Student: Which surface of the target does this binder cover?

Tutor: The target is bis(5'-nucleosyl)-tetraphosphatase [asymmetrical]. The binder, an antibody Fv, lies across a patch of strands and loops and reaches a neighbouring helix.

Student: Here is the target sequence: MKTVHEYSAGSIIYRINKNEIEFLLVQSMLNRTWGFPKGHLEAGENNVQAAKREVYEEVGLRPNYDFNFKESLTYKITRDRLKTVTLFLSEFIPTQKIKLQKSEIGASKWVNLEEASKCLHYEELNEAQDYIKNEISR

And here is the starting design: VH: QVQLQQWGAGLLKPSETLSLTCGVYGEPFRNYFWSWVRQPPGKRLEWIGEIDPLGTTKYHPSLKSRVTISLDMSKNQFSLNLTSVTAADTAVYFCARIDTDHRYKDHPWGQGTLVTVSS VL: DIQMTQSPSFVSASVGDRVTITCRASQGVSDYLAWYQQKPGKAPKLVIYAIDNLGSGVPSRFSGSGSGTEFTLTISSLQPEDFATYYCQHSLGSVSFGQGTKLEIK

Co-folded model of the target and the binder:
Amino acid sequence: MKTVHEYSAGSIIYRINKNEIEFLLVQSMLNRTWGFPKGHLEAGENNVQAAKREVYEEVGLRPNYDFNFKESLTYKITRDRLKTVTLFLSEFIPTQKIKLQKSEIGASKWVNLEEASKCLHYEELNEAQDYIKNEISR
Amino acid sequence: QVQLQQWGAGLLKPSETLSLTCGVYGEPFRNYFWSWVRQPPGKRLEWIGEIDPLGTTKYHPSLKSRVTISLDMSKNQFSLNLTSVTAADTAVYFCARIDTDHRYKDHPWGQGTLVTVSS
Amino acid sequence: DIQMTQSPSFVSASVGDRVTITCRASQGVSDYLAWYQQKPGKAPKLVIYAIDNLGSGVPSRFSGSGSGTEFTLTISSLQPEDFATYYCQHSLGSVSFGQGTKLEIK
Repeated sequence: MKTVHEYSAGSIIYRINKNEIEFLLVQSMLNRTWGFPKGHLEAGENNVQAAKREVYEEVGLRPNYDFNFKESLTYKITRDRLKTVTLFLSEFIPTQKIKLQKSEIGASKWVNLEEASKCLHYEELNEAQDYIKNEISR
Repeated sequence: QVQLQQWGAGLLKPSETLSLTCGVYGEPFRNYFWSWVRQPPGKRLEWIGEIDPLGTTKYHPSLKSRVTISLDMSKNQFSLNLTSVTAADTAVYFCARIDTDHRYKDHPWGQGTLVTVSS
Repeated sequence: DIQMTQSPSFVSASVGDRVTITCRASQGVSDYLAWYQQKPGKAPKLVIYAIDNLGSGVPSRFSGSGSGTEFTLTISSLQPEDFATYYCQHSLGSVSFGQGTKLEIK
């Protein structure tokens, strides 16, 4: 067995604030990059189960998920290690409070698409923004 | 293709402030750490600190009290200020993009600036 | 802070030789491990990122391996342009570099 394949799942979390779509970014304590709440699947989990668990663990939220939106990215970590990250979409519920898992998450911030583009590879965010706009305009 | 070019004064007297600027060309700022690293003559590379596109900084603890790294998104530039220099701060200073996302195969560095602190 | 120690500090070798340089971290760095090449008067150039991935434009004679706290850089057949100083670097939590390994022509 030469290749190890890792799976992580999480969610793009958004809110509508003053008619603007904003996304919740979190900063990793480990690699210091900004991204979305996510983590490795545990034994017996599917992507949906892992996404819900990791979002709750890392940011303390149980948002409204839309599992019709899904984006997956597969990339090579090392020559013998592949990683697939699956991100769903969820809407923040304003009565909930963000509670960061300080061992893994150093900070969080709400940003619009323009702000996010400064610090993320945002192909997934453009698709998420377009999806949200279409759902809202119904 | 991303390229970094740096500029600033290379000769300082003790107690002055070192000020260097790094320009980023070829791609807009996105999803990167922008770092300053120095190399004293004949010694190893020393990381000074970094700034991300949201303005978040992290500095080496030994330099934290004297270092400021700043970002100007409108000019695609970031800068280093190091206050109260001494002869121990004599080094070649580099700006660099050091990435931890495992998705980028290009970690460009600036050309380097020799900073000499006279006695 | 995670300390990076390279061995050997110095290698004398001939064109065509196989050279291996070792880097040891004081604690695990996961896959946040890179190797840089630096020639006198020049900025470092990325050789390997994420343990074993070649940097842009880097020849296939360079390879990386390792895990946990022990990592190696291998040059399978030295060329004249490979004589330089090599540094390992971690980027887990913060950034630090090894003390360097100077590779000189015999």

Tutor: H: and L: mark the binder's heavy and light chains, and residues without a prefix belong to the target. Numbering runs sequentially along each chain and follows no antibody scheme. Each trial edits the best design so far, called the template. All structures and binding effects here are computed predictions, not experimental measurements.

Student: Briefly, what does H:R103Y do to binding?

Tutor: It greatly impairs predicted binding, so the template stays. H:Arg103, in CDR-H3, rests against His121. The tyrosine cannot be placed with confidence, so its contacts offer no firm explanation.

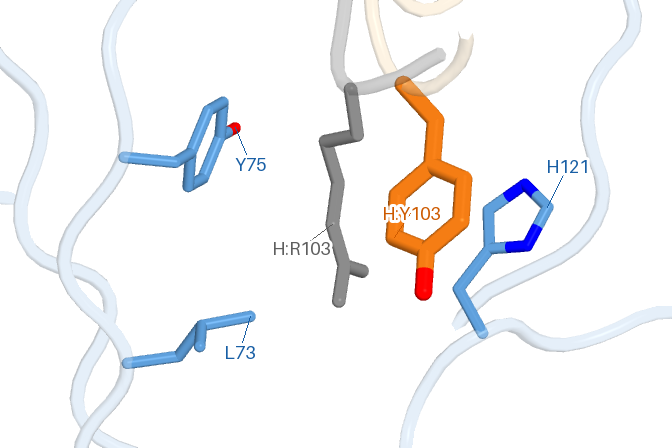
H:R103Y near Leu73, Tyr75 and His121, with the old side chain gray, the new one orange and target residues blue. Dashes in these pictures mark polar contacts in a single prediction; the description keeps to bonds found in a majority of the models.

Student: True or false: H:D52M makes this a weaker binder.

Tutor: False; modelled binding barely shifts, and the edit is not kept. In CDR-H2, H:Asp52 hydrogen-bonds to Trp34, whereas methionine packs against it. CDR-H3 gains contacts with Ile77 and His121, while H:Pro53 loses Lys118. These exchanges may roughly cancel.

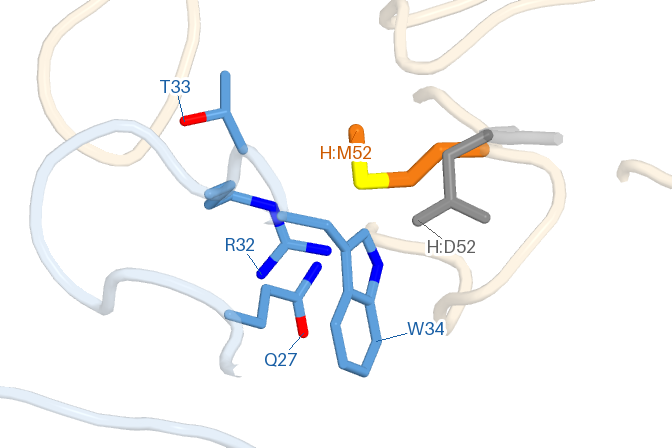
H:D52M with Gln27, Arg32, Thr33 and Trp34.

Student: Imagine the template with only H:R30P changed. How would its affinity compare?

Tutor: Predicted affinity is higher, and this becomes the template. H:Arg30, in CDR-H1, only grazes Ser117, Lys118 and Cys119, and proline just brushes Lys118. Contacts don't explain the gain; perhaps proline's ring steadies the loop.

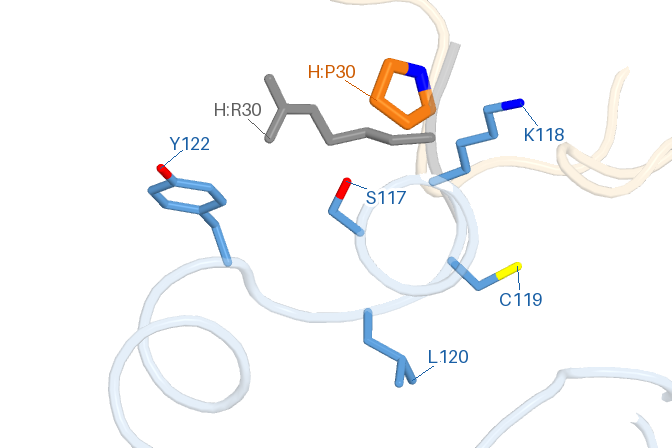
H:R30P beside Ser117, Lys118 and Cys119.

Student: In short, L:Y32W and binding?

Tutor: The prediction is weaker binding, so tyrosine stays. L:Tyr32, in CDR-L1, both packs against Asn31 and hydrogen-bonds to it. Tryptophan keeps only the packing, and H:Arg103 loses contact with Tyr75, despite added light-chain packing on Ile77 and Thr78. The larger, rigid ring may fit this spot less well.

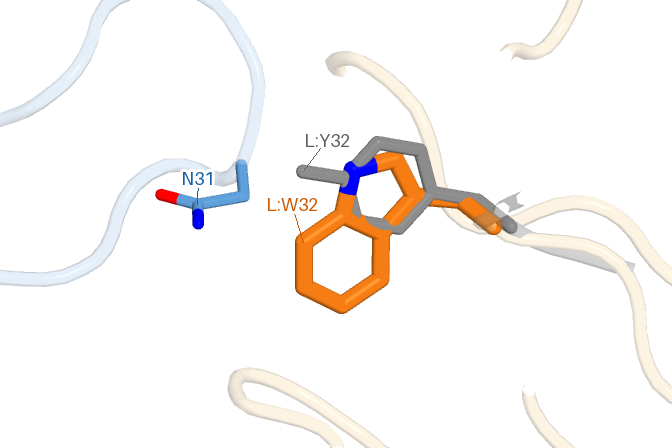
L:Y32W next to Asn31.

Student: True or false: H:D52N weakens binding.

Tutor: True, as computed, and the template is unchanged. Asparagine is about aspartate's size but neutral. It loses the hydrogen bond to Trp34 and only skims that residue and Gln27, while H:Pro53 loses Lys118. Unlike methionine, it seems to offer nothing in return.

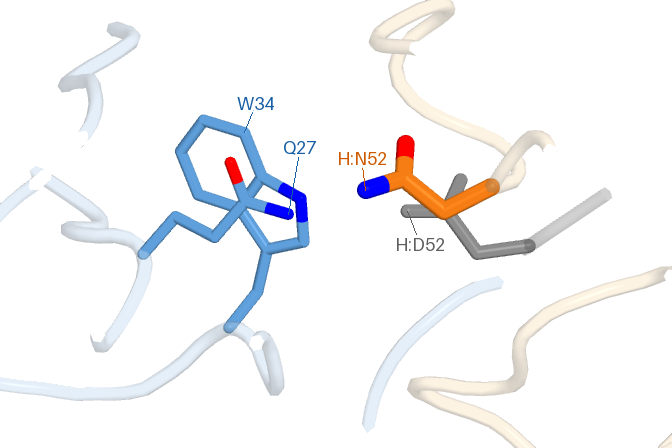
H:D52N with Gln27 and Trp34.

Student: Suppose the only difference is H:D52I. Where does affinity land?

Tutor: Below the template's in the prediction, so aspartate remains. Isoleucine gives up the hydrogen bond and scarcely reaches Gln27, Arg32 or Trp34, though contacts with Lys109 and Ile77 appear elsewhere. This position apparently needs to engage Trp34, by hydrogen bond or by packing, and being hydrophobic is not enough.

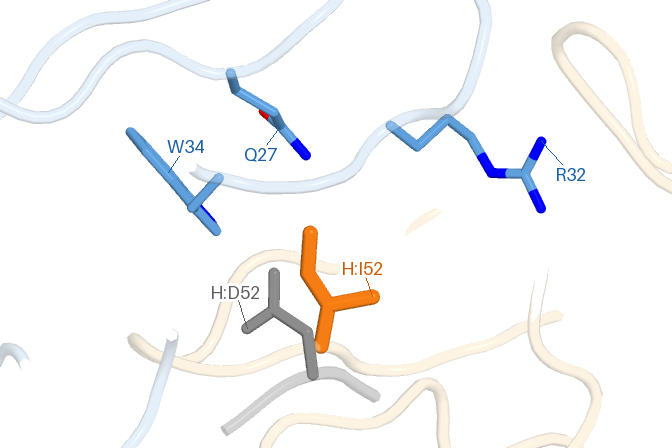
H:D52I among Gln27, Arg32 and Trp34.

Student: Briefly, how does L:G93R affect binding?

Tutor: It improves predicted binding and joins the template. L:Gly93, in CDR-L3, uses its backbone to hydrogen-bond with Arg32 and with the backbone of Leu30. Arginine keeps both bonds and adds packing against Leu30, although H:Arg103 loses Tyr75. The benefit plausibly comes from its long side chain covering the leucine, since no salt bridge appears.

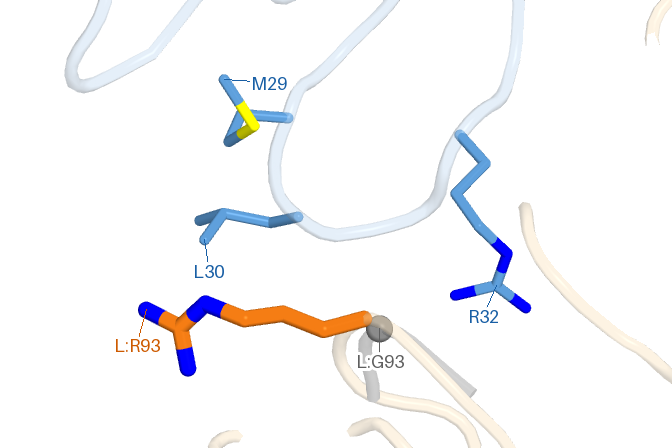
L:G93R alongside Met29, Leu30 and Arg32.

Student: True or false: H:L54I loosens the hold on the target.

Tutor: True, the modelled hold is weaker, and leucine stays. H:Leu54, in CDR-H2, sits against Trp34 and Cys119. Isoleucine touches both and adds Lys109, but L:Tyr32 loses its hydrogen bond to Asn31. The local contacts don't explain the decline; branching nearer the backbone may shift the fit.

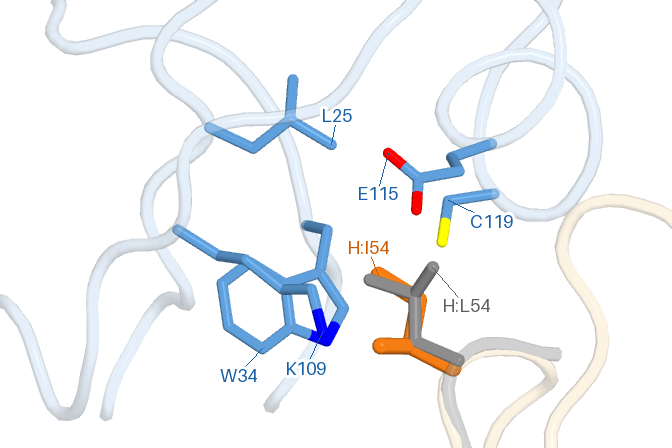
H:L54I with Trp34, Lys109 and Cys119.

Student: Picture the template carrying H:E50Y. How does affinity compare?

Tutor: It is predicted to be lower, so the edit is dropped. H:Glu50, in CDR-H2, packs against Arg32 and forms a salt bridge with it. Tyrosine keeps the packing without the charge, and the backbone hydrogen bonds from L:Ser91 and L:Arg93 to Arg32 also vanish. The glutamate probably holds Arg32 where the light chain can reach it.

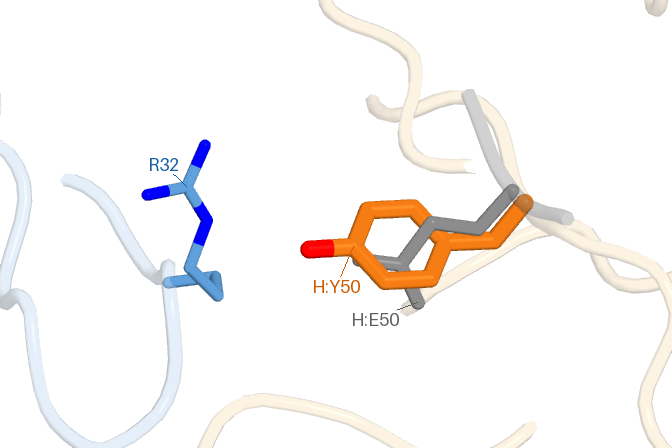
H:E50Y beside Arg32.

Student: L:Y32M and binding?

Tutor: Little computed effect, and the template stands. Methionine lacks tyrosine's hydrogen bond to Asn31 but lies against both Leu30 and Asn31, and H:Pro30 gains contact with His121. A flexible side chain may make up for the bond with extra packing, which tryptophan does not supply at Leu30.

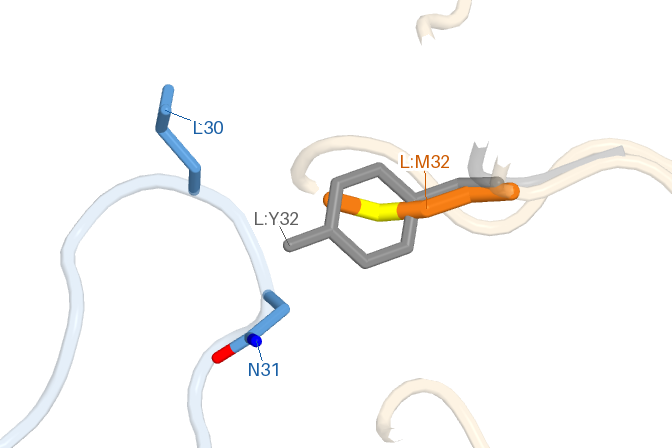
L:Y32M with Leu30 and Asn31.

Student: True or false: L:L92V gives a weaker binder.

Tutor: False; predicted binding is about level, and the edit is not adopted. In CDR-L3, valine contacts Leu30 as leucine does, and L:Tyr32 now touches Leu30 too. Leucine's full length seems unnecessary here.

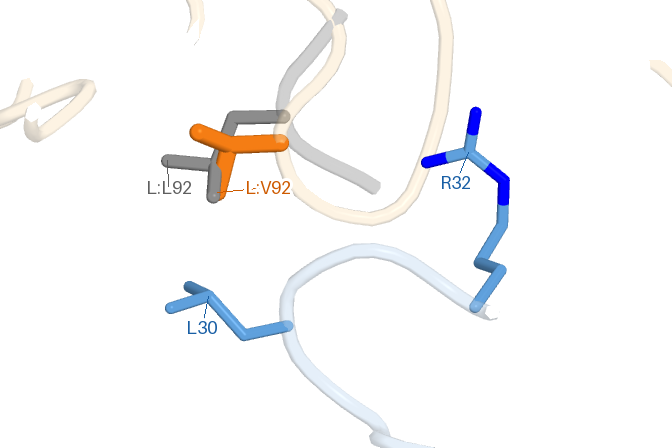
L:L92V near Leu30 and Arg32.

Student: Imagine a version differing only by H:F33D. What happens to affinity?

Tutor: Expected affinity falls sharply, so phenylalanine stays. H:Phe33, in CDR-H1, lies against Arg32 and Thr33, while aspartate hardly meets Arg32. An acid near an arginine sounds attractive, but this one forms no salt bridge, and losing the ring's broad surface is the likely cost.

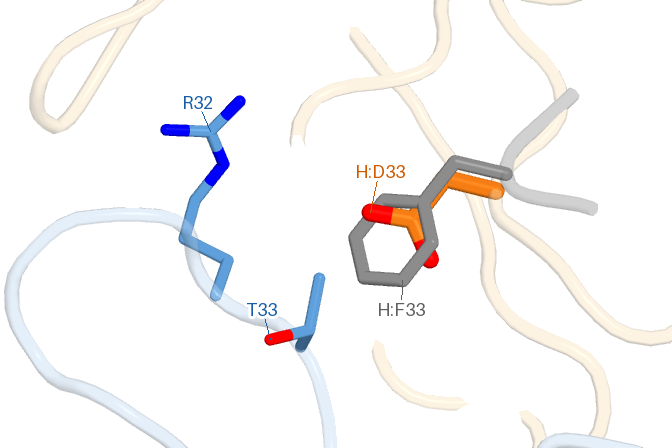
H:F33D with Arg32 and Thr33.

Student: Briefly, what about H:L54Q?

Tutor: It severely impairs modelled binding and is discarded. Glutamine keeps the Cys119 contact and both touches and hydrogen-bonds to Lys109, while H:Asn31 gains Leu120. However, leucine's packing on Trp34 is gone. A polar bond seems a poor trade for nonpolar cover over that ring.

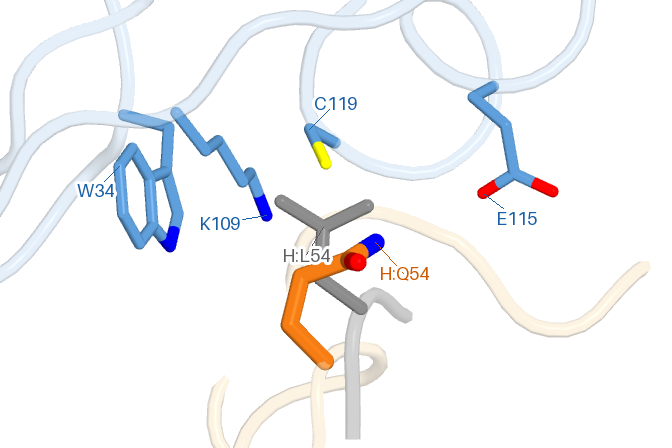
H:L54Q among Trp34, Lys109, Glu115 and Cys119.

Student: True or false: H:Y104G together with L:L92A weakens binding.

Tutor: False, predicted binding strengthens, and both edits enter the template. H:Tyr104, in CDR-H3, packs against and hydrogen-bonds to His121, whereas glycine makes no lasting contact. L:Ala92 only brushes Leu30 and Arg32, where leucine rests on Leu30. Elsewhere, H:His102 gains packing on Ile77 and L:Tyr32 on Leu30, while L:Arg93 loses its backbone bond to Arg32. Smaller residues may let their neighbours settle closer, but neither edit can be credited alone.

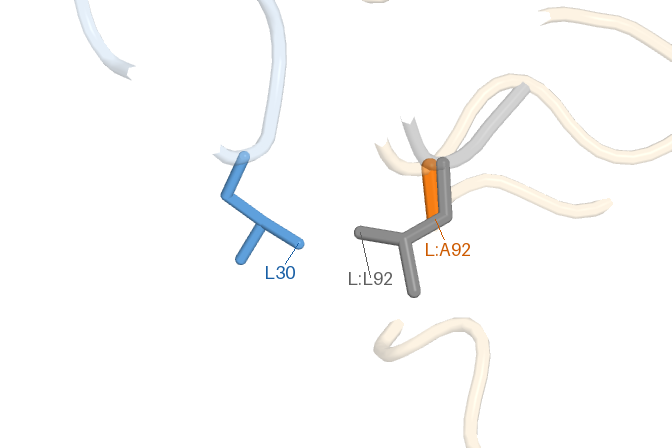
L:L92A next to Leu30.

Student: Suppose the template takes both H:F33Y and H:T56I. How would affinity compare?

Tutor: Computed affinity is far lower, and neither is kept. H:Tyr33 retains the packing on Arg32 and Thr33 and adds a hydrogen bond to the Arg32 backbone. In CDR-H2, H:Ile56 packs against Trp34, where threonine only grazes it and Gln27. The framework residue H:Met73 loses Lys118. These contacts don't account for so large a drop, and the two edits' effects cannot be separated.

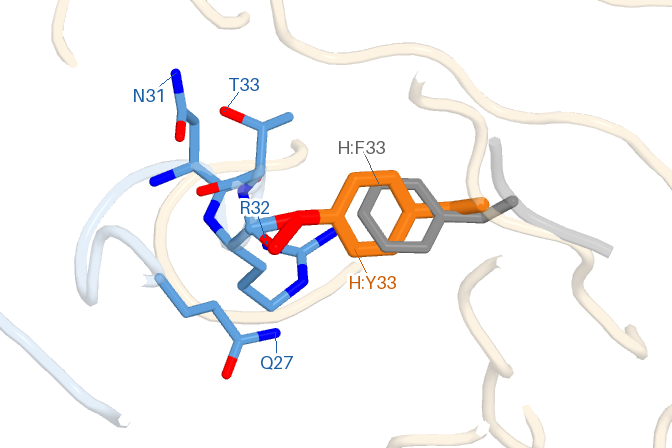
H:F33Y with Gln27, Asn31, Arg32 and Thr33.

Student: In short, L:S94N and binding?

Tutor: It impairs predicted binding, so serine stays. Either residue at this CDR-L3 position makes only glancing contact with Arg32. H:Asn31 gains His121 and L:Arg93 regains its backbone bond to Arg32, so the contacts leave the decline unexplained.

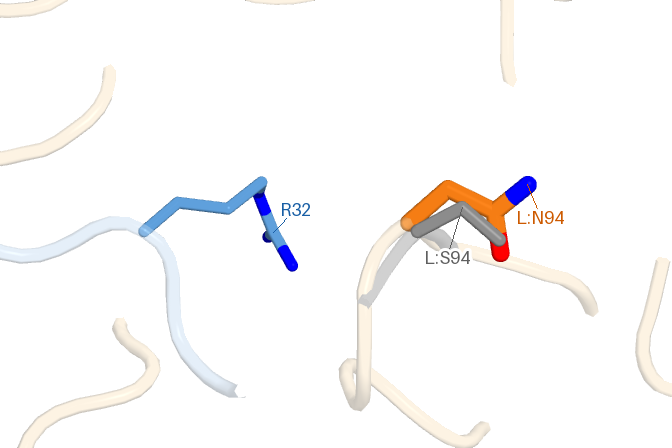
L:S94N beside Arg32.

Student: Which design comes out best overall?

Tutor: The one carrying H:R30P, H:Y104G, L:L92A and L:G93R. It is predicted to bind far better than the start, and its interface is modelled with confidence.

Its sequence is: VH: QVQLQQWGAGLLKPSETLSLTCGVYGEPFPNYFWSWVRQPPGKRLEWIGEIDPLGTTKYHPSLKSRVTISLDMSKNQFSLNLTSVTAADTAVYFCARIDTDHRGKDHPWGQGTLVTVSS VL: DIQMTQSPSFVSASVGDRVTITCRASQGVSDYLAWYQQKPGKAPKLVIYAIDNLGSGVPSRFSGSGSGTEFTLTISSLQPEDFATYYCQHSARSVSFGQGTKLEIK

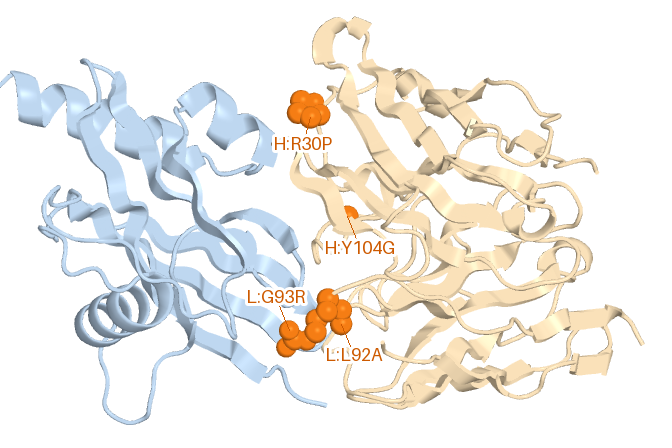
The whole final complex, with the target pale blue, the binder pale orange and the side chains that differ from the start as orange spheres.

Student: So what does this target want from a binder?

Tutor: The predictions favor a close grip on the stretch from Leu30 to Trp34. Around Arg32, that means an acid at H:Glu50 and an aromatic ring at H:Phe33. At Trp34, it means the nonpolar H:Leu54 plus the hydrogen bond from H:Asp52, where a packing methionine does about as well. Leu30 and Asn31 suit the long side chain of L:Arg93 and either L:Tyr32 or L:Met32.

Around that core, H:Pro53 and H:Met73 meet the helix at Lys118, L:Asp31 pairs with Arg81, and L:Asp52 and L:Asn53 bond to the backbone of Arg79 and Ile77, though no trial edits these positions. The predictions also favor H:Pro30 and, as a pair, the small H:Gly104 and L:Ala92.

They argue against removing the salt bridge to Arg32, stripping away the ring beside it, or loosening contact with Trp34. They also disfavor H:R103Y, L:Y32W, and even mild-looking edits such as H:L54I, L:S94N and H:F33Y combined with H:T56I. On this surface, added contacts alone do not mean better predicted binding.